# Fitting a nanobody to a polymerase beta nucleotidyltransferase domain

How can a binder cover exposed hydrophobic side chains while satisfying the charged groups around them? This site, on a polymerase beta nucleotidyltransferase domain-containing protein from Bacillales, set tryptophan and leucines among acids and lysines. All structures and outcomes here were predicted by computer, not measured in the laboratory.

Target sequence: MKDERREQLLKQLRGIVTDVLDSENVQVYLFGSWARKEEKGSSDIDIAINPGDGEISPKKWLELLEKVEESTIPYNADIVDMKKVNVKLGESIKREGILWKDFKNE

Starting nanobody: EVQLVESGGGLVQPGGSLRLSCAASDYSFDDYIFGWYRQAPGKGREFVAAIFSVDNIDYADSVKGRFTISRDNSKNTVYLQMNSLRAEDTAVYYCAAYSPYRHSPLYWGQGTQVTVSS

Backbone model:
């Protein structure tokens, strides 16, 4: 019941994010309280993007945020670039985050 | 909080030029990605251009070679120079801003009308 609604919402968000980034060679993680199943009432959904050695274009960043804003998801999504998070947070995301999209194989 | 105010729209003939400005209120201007979008009547909002730095700029295919996005961090202002304007460029133009380096929502301006008509 509660878990089914939670999973449907996360599936919707995952779909939006991975569709926008489909052509990008990046990792996408869910992290924070939603990844730990500790979210409260209006907790933001925390998403991190690891571009590896590359970078995400300005167009792609804006498109990502626009698509999430246009969705029916009733929570704020906080989407950050892993290159600029502090070292502790970056290590935590890699250790405890849920991988939604991985780098492409070549 | 970031507030965005567009200006510089107006009526122009085909082949003419306009320069749009987007003034931003936040002192942390350097951390933000800025973009221009446009929306014609009865159509969805479409991407026009985006900038983070002089070396990190995107354009929609339909405006490449005619439009130039730039930013002046000392004035907290983003510009869109529009040359060789066509009737299909007629729209309300919106400025947008986002920072992937901090907690930031997507910010939108209120829009400025550009009309290209003979």
């Amino acid at each position: 019941m509660k878990d089914e609604r939670r999973e449907q919402l996360l599936k919707q968000l995952r779909g939006i994010v991975t569709d926008v980034l489909d052509s990008e060679n990046v990792q996408v993680y869910l992290f924070g309280s939603w990844a730990r199943k500790e979210e409260k009432g209006s907790s933001d959904i925390d998403i991190a993007i690891n571009p590896g050695d590359g970078e995400i274009s300005p167009k792609k960043w804006l498109e990502l945020l626009e698509k999430v804003e246009e969705s029916t998801i009733p929570y704020n999504a906080d989407i950050v670039d892993m290159k600029k998070v502090n070292v502790k947070l970056g290590e935590s995301i890699k250790r405890e985050g849920i991988l939604w999209k991985d780098f492409k194989n070549e | 909080e970031v507030q965005l105010v567009e200006s510089g729209g107006g009526l122009v003939q085909p082949g003419g030029s306009l320069r749009l400005s987007c003034a931003a209120s936040d002192y942390s201007f350097d951390d933000y990605i800025f973009g221009w979008y446009r929306q014609a009547p009865g159509k969805g909002r479409e991407f026009v251009a985006a900038i983070f730095s002089v070396d990190n700029i995107d354009y929609a295919d339909s405006v490449k070679g005619r439009f130039t996005i730039s930013r002046d961090n000392s004035k907290n202002t983003v510009y869109l120079q529009m040359n060789s304007l066509r009737a299909e460029d007629t729209a309300v133009y919106y400025c947008a801003a986002y920072s992937p380096y901090r907690h930031s929502p997507l910010y939108w301006g209120q829009g400025t009308q550009v009309t290209v008509s003979s």

Numbering runs sequentially along each chain, without an antibody scheme. Residues belong to the nanobody unless marked as the target's.

At the start, I33, Y37, Y98 and L106 covered a helical patch formed by target W61, L62 and L65. CDR2 lay against target P58, while CDR3 reached the strand carrying target D78 to D81. Each mutant was built on and compared with the working design, the best so far, and its changes were kept only if it came out ahead.

## 1. F34V+Y98H+Y101I

This mutant came out ahead in the prediction and became the working design. In CDR3, H98 gave up tyrosine's hydrogen bond to the backbone of target I79 but formed one to target W61, still packing against target W61 and L65. A compact polar ring may suit that spot. I101 retained contact with target K84, and V34 stayed peripheral. Elsewhere, N56 gained a hydrogen bond to the backbone of target I56. No single change could be credited.

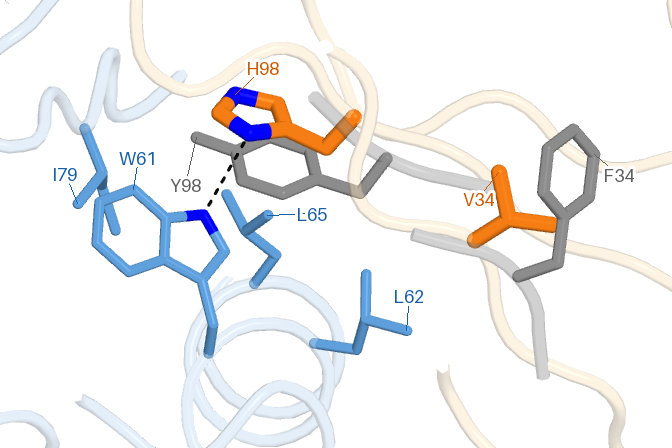
Y98H and F34V near target W61, L62, L65 and I79, with old side chains gray, new ones orange and target residues blue. The close-ups each come from a single predicted structure, whose polar contacts are dashed; the text goes by what most predictions agree on, which may be fewer bonds.

## 2. D58G+R102G+S104A

The prediction put this combination behind. D58, in CDR2, had hydrogen-bonded to target S57 and the backbone of target K59, and packed against target P58 and K59. Glycine lost nearly all of this, the likeliest cost, since R102 and S104 had only grazed the target.

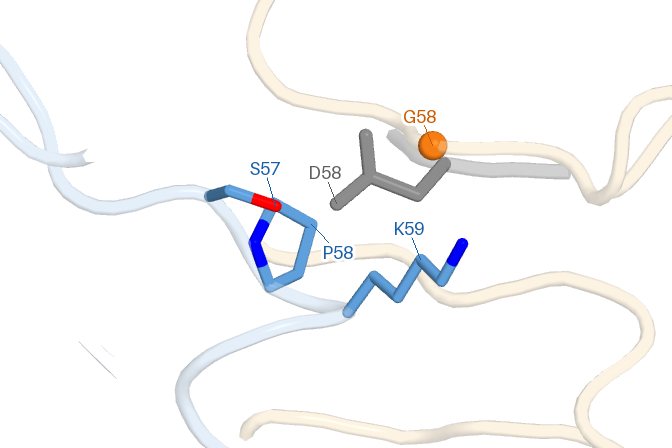
D58G beside target S57, P58 and K59.

## 3. P100G

P100G came out ahead in the prediction and was carried forward. Glycine lost proline's packing on target W61 but preserved the backbone-to-backbone hydrogen bond with target D81. D31 and S99 gained backbone hydrogen bonds to target K84, and R102 settled against target V80. Removing the rigid ring probably let CDR3 fit the strand better.

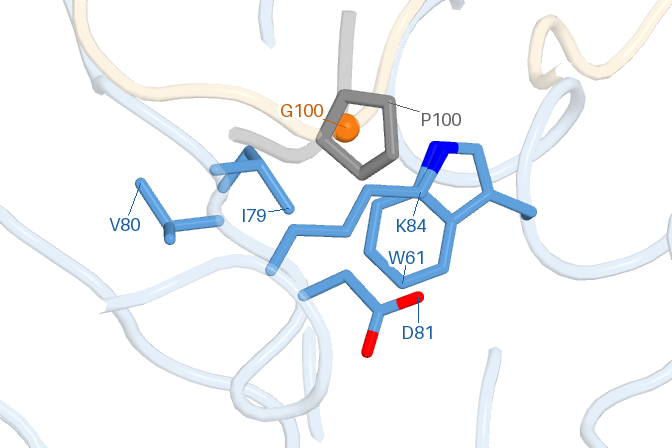
P100G with target W61, I79, V80, D81 and K84.

## 4. V34F+R102I+L106I

These changes left the mutant behind in the prediction. R102 had packed against target F31 and V80 while forming a salt bridge with target D46. Isoleucine supplied only the packing. Contacts at 34 and 106 were unchanged, which pointed to the missing charge.

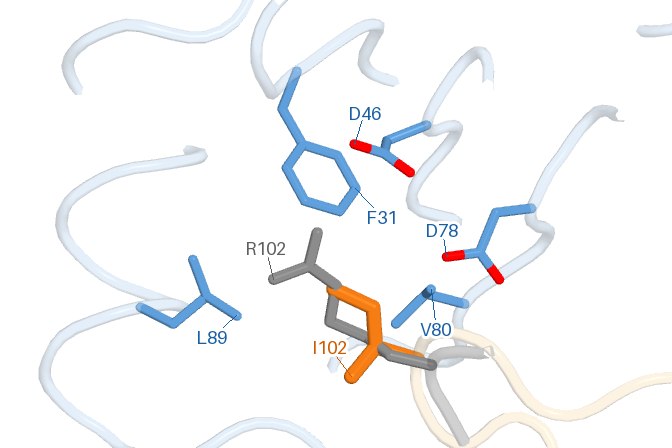
R102I among target F31, D46, D78, V80 and L89.

## 5. D58F+H98T+I101V

Here the mutant fell far behind in the prediction. F58 rested on target K59, but its ring could not replace aspartate's hydrogen bonds. T98 kept target L65 and lost target W61, while V101 still met target K84. The losses at 58 and 98 may both have mattered.

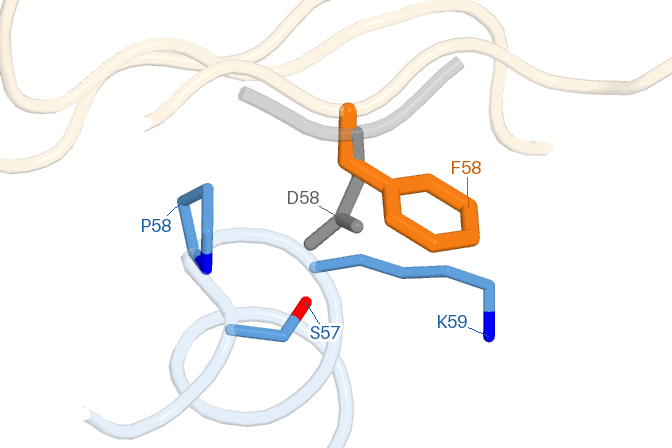
D58F beside target S57, P58 and K59.

## 6. G35I+H98Y+R102M

The prediction placed this mutant far behind. I35, in CDR1, packed on target L62, but I33 and Y37 lost that contact, suggesting crowding. Y98 traded the hydrogen bond to target W61 for its former one to target I79. M102 preserved packing without the salt bridge to target D46, and R45 lost its bridge to target E66.

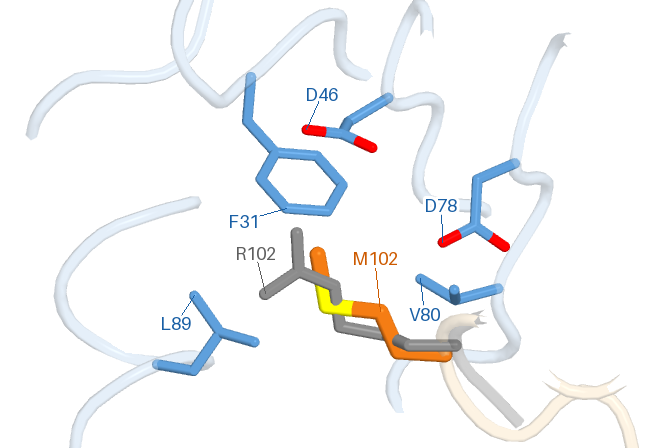
R102M among target F31, D46, D78, V80 and L89.

## 7. D58N+G100N+R102F

This trio finished far behind in the prediction. N100 packed against target W61 and D81 but lost the backbone pairing with the latter, and the D31 and S99 bonds to target K84 disappeared. F102 found no stable contact, while N58 lacked the bond to target S57. Disruption of CDR3 seemed the larger problem.

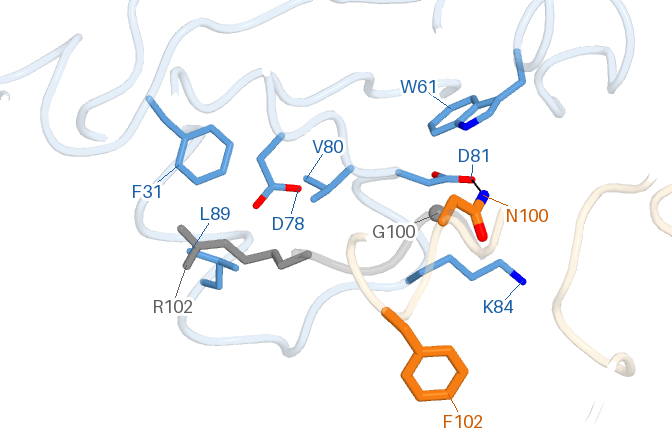
G100N and R102F with target F31, W61, D78, V80, D81, K84 and L89.

## 8. I33V+D58N+R102T

In the prediction, the mutant trailed by a wide margin. The shorter V33, in CDR1, no longer reached target W61. N58 held only target K59, and T102 surrendered arginine's packing and salt bridge. N56 also lost its bond to target I56, so the damage appeared to span the interface.

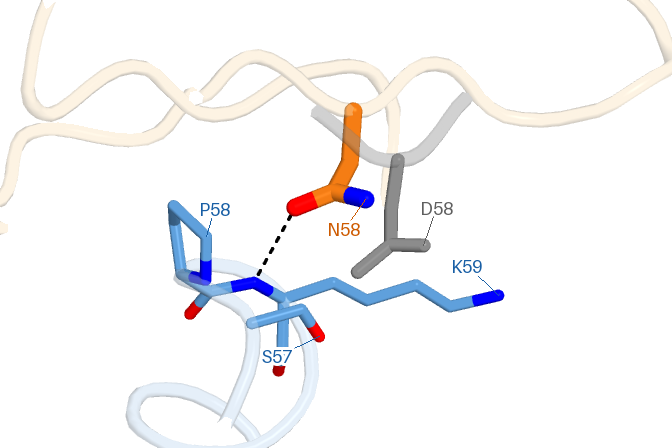
D58N beside target S57, P58 and K59.

## 9. D55N+H98I+I101D

This set came out far behind in the prediction. I98 added packing on target L62 but could not hydrogen-bond to target W61. D101 formed no salt bridge with target K84 and lost isoleucine's packing there, suggesting that the lysine's hydrocarbon stem was the useful surface. Position 55 lost only a fleeting contact.

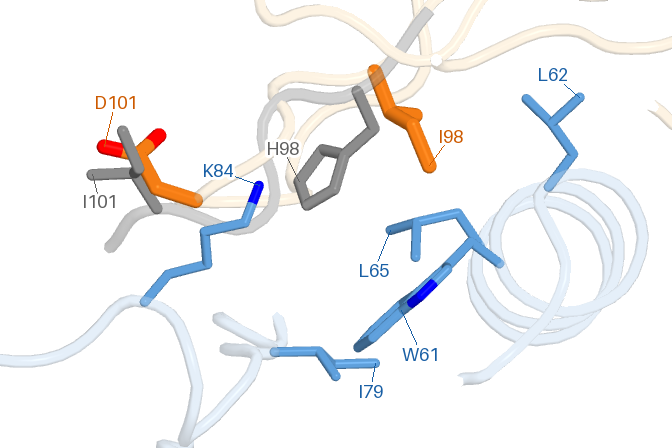
H98I and I101D with target W61, L62, L65, I79 and K84.

## 10. N56H+S104T+L106K

The mutant landed far behind in the prediction. No reliable binding pose emerged, so only the old contacts offered clues. N56 had hydrogen-bonded to target E55 and I56, a geometry histidine might not match. L106 had covered target L65, an unpromising place for a charge. S104 had been marginal.

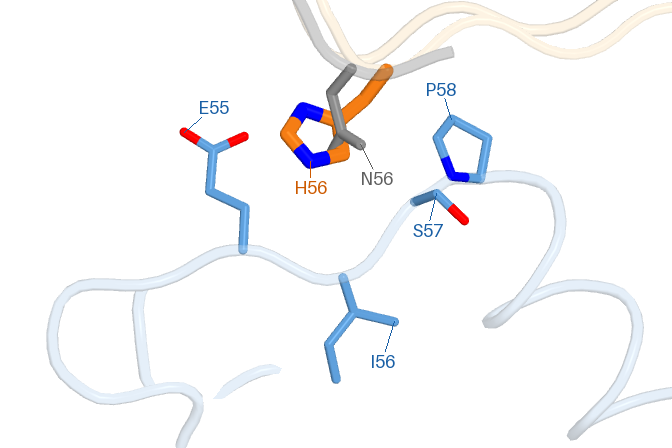
N56H near target E55, I56, S57 and P58.

## 11. G100R

Alone, G100R put the design far behind in the prediction. Arginine kept the backbone pairing, added a salt bridge with target D81 and packed on target W61. However, its charge sat near target K84, the D31 and S99 bonds to that lysine vanished, and R102 left target V80. The new salt bridge apparently could not repay those losses.

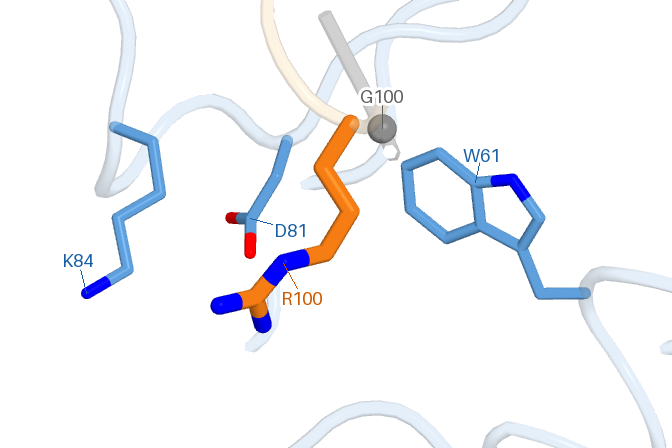
G100R with target W61, D81 and K84.

## 12. D58N

D58N came out about level in the prediction, and aspartate stayed. Asparagine reproduced the packing and the hydrogen bonds to target S57 and K59. Shape and hydrogen bonding therefore seemed more important here than charge, and D58N alone could not explain mutants 7 and 8.

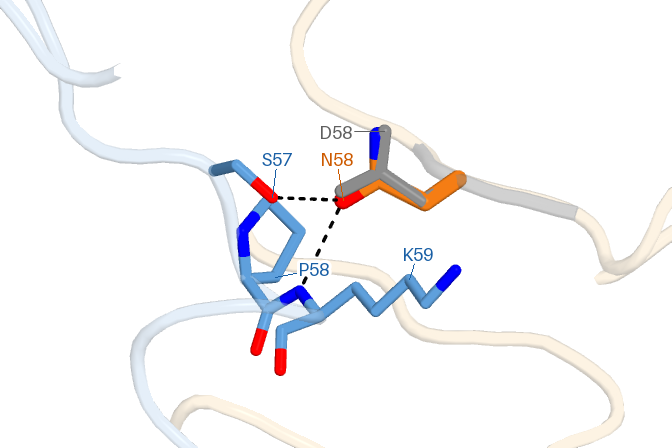
D58N beside target S57, P58 and K59.

## 13. G35D

This single change fell far behind in the prediction. The model could not place the nanobody convincingly. G35 had lain at the edge of target L62, so aspartate may have forced a charge into a tight hydrophobic space.

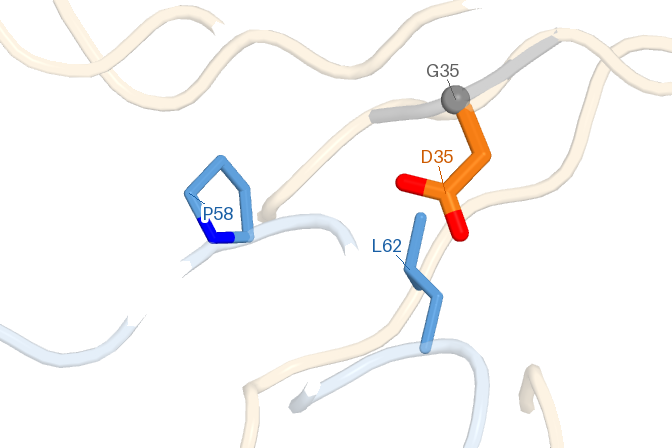
G35D, laid onto the working design's pose, near target P58 and L62.

## 14. I51Y+D58Y+H98M

Far behind was where the prediction left this mutant. Without a dependable pose, the cause remained uncertain. Tyrosine replaced the compact hydrogen-bonding group at 58, and methionine removed the ring that had bonded to target W61. I51, in CDR2, had only brushed target P58.

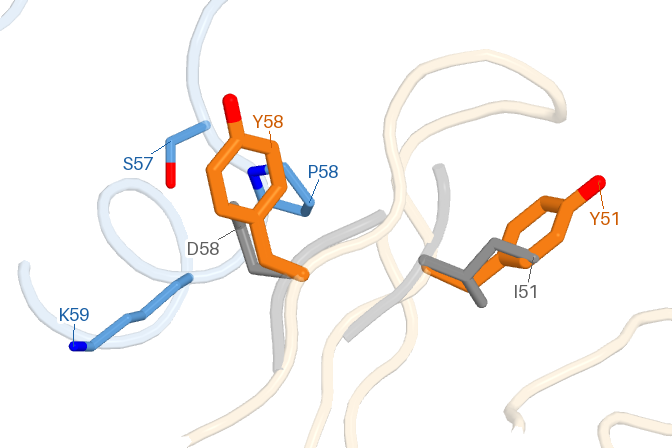
D58Y and I51Y, laid onto the working design's pose, near target S57, P58 and K59.

## 15. I33V+G35S+I51F

Together these came out far behind in the prediction. No trustworthy pose was found. Valine shortened a side chain that had spanned target P58, W61 and L62, while the other changes added bulk at positions with little contact. They may have disturbed the nanobody's own packing.

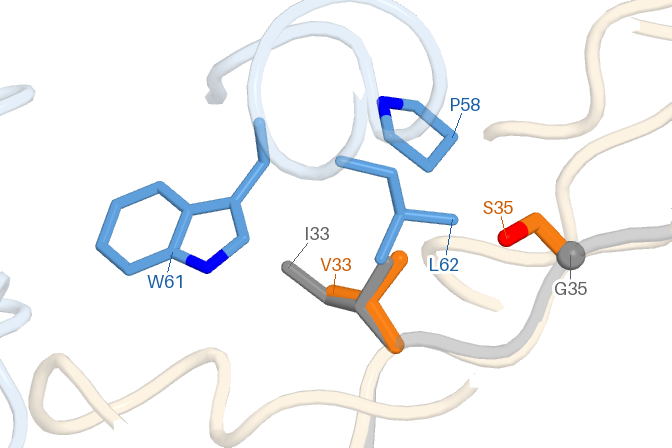
I33V and G35S, laid onto the working design's pose, near target P58, W61 and L62.

## 16. I51R+G100V+R102H

The prediction had this mutant far behind. V100 kept the backbone pairing and packed on target W61, D81 and K84, yet the D31 and S99 bonds to target K84 were lost even with this neutral side chain. H102 lacked arginine's packing and salt bridge, and R51 remained peripheral.

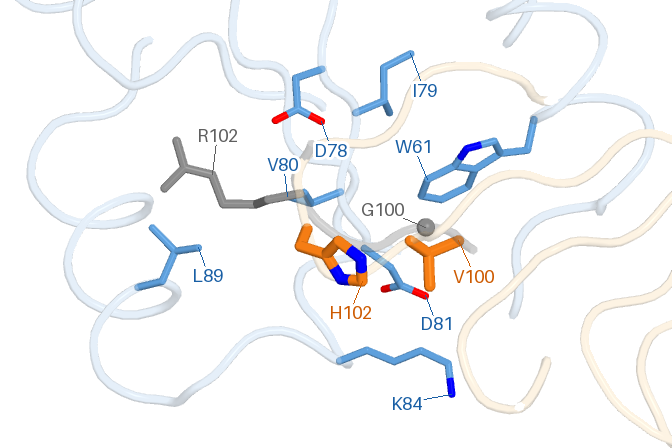
G100V and R102H with target W61, D78, I79, V80, D81, K84 and L89.

## 17. G100K

Lysine at 100 left the design far behind in the prediction. Like arginine, it bridged to target D81 and packed on target W61, while D31 and S99 lost their bonds to target K84. Every modelled side chain here pressed on the tryptophan, possibly holding CDR3 away from its preferred position.

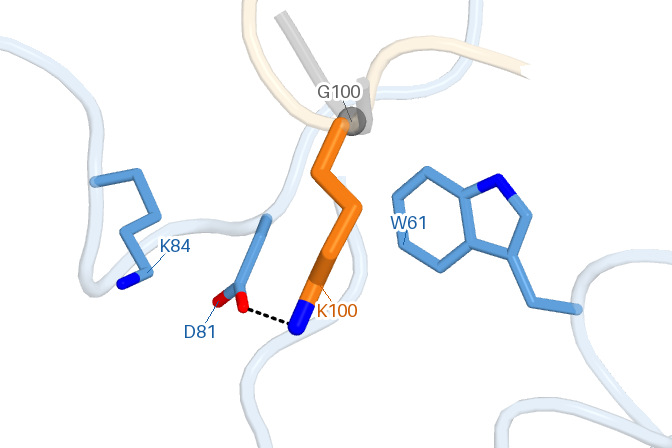
G100K with target W61, D81 and K84.

## 18. D58R+G100R+L106R

This mutant ended far behind in the prediction. It yielded no credible pose. G100R had already been costly alone, R58 would have brought positive charge near target K59, and R106 replaced the leucine covering target L65.

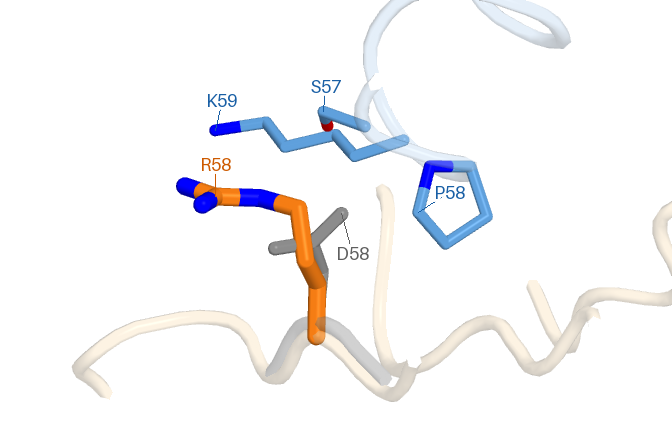
D58R, laid onto the working design's pose, near target S57, P58 and K59.

## What the target wants from a binder

The best design was mutant 3, carrying F34V+Y98H+P100G+Y101I. It came out far ahead of the starting nanobody in the prediction, with a confidently modelled interface.

Final nanobody: EVQLVESGGGLVQPGGSLRLSCAASDYSFDDYIVGWYRQAPGKGREFVAAIFSVDNIDYADSVKGRFTISRDNSKNTVYLQMNSLRAEDTAVYYCAAHSGIRHSPLYWGQGTQVTVSS

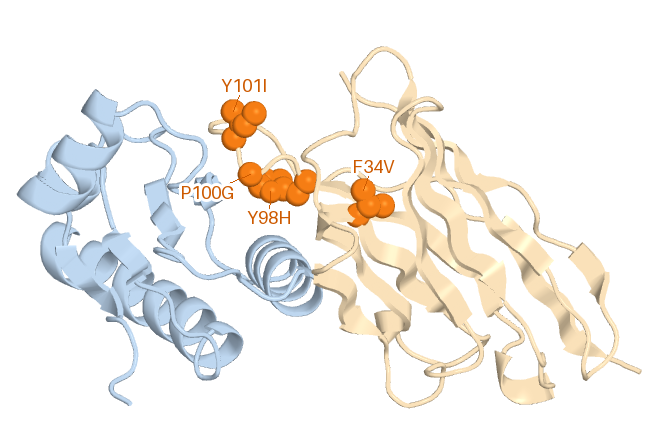
The final complex, with the target pale blue, the nanobody pale orange and side chains that differ from the start as orange spheres.

The predictions favored hydrophobic cover for target W61, L62 and L65 from I33, Y37 and L106, with H98 adding a hydrogen bond to the tryptophan. Near target E55 to K59, they favored compact polar groups: asparagine at 56, and aspartate or asparagine at 58.

Along the target strand, they favored glycine at 100, pairing through its backbone with target D81, and nonpolar packing from 101 on target K84. Arginine suited 102, apparently by combining packing on target F31 and V80 with a salt bridge to target D46, while H103 hydrogen-bonded to target D78. Many of these preferences rested on combined changes, so they remained tentative.

The clearest things to avoid, on these predictions, were aspartate at 35 and arginine or lysine at 100. More broadly, they favored leaving both positions as glycine, even where a side chain offered extra packing or a salt bridge.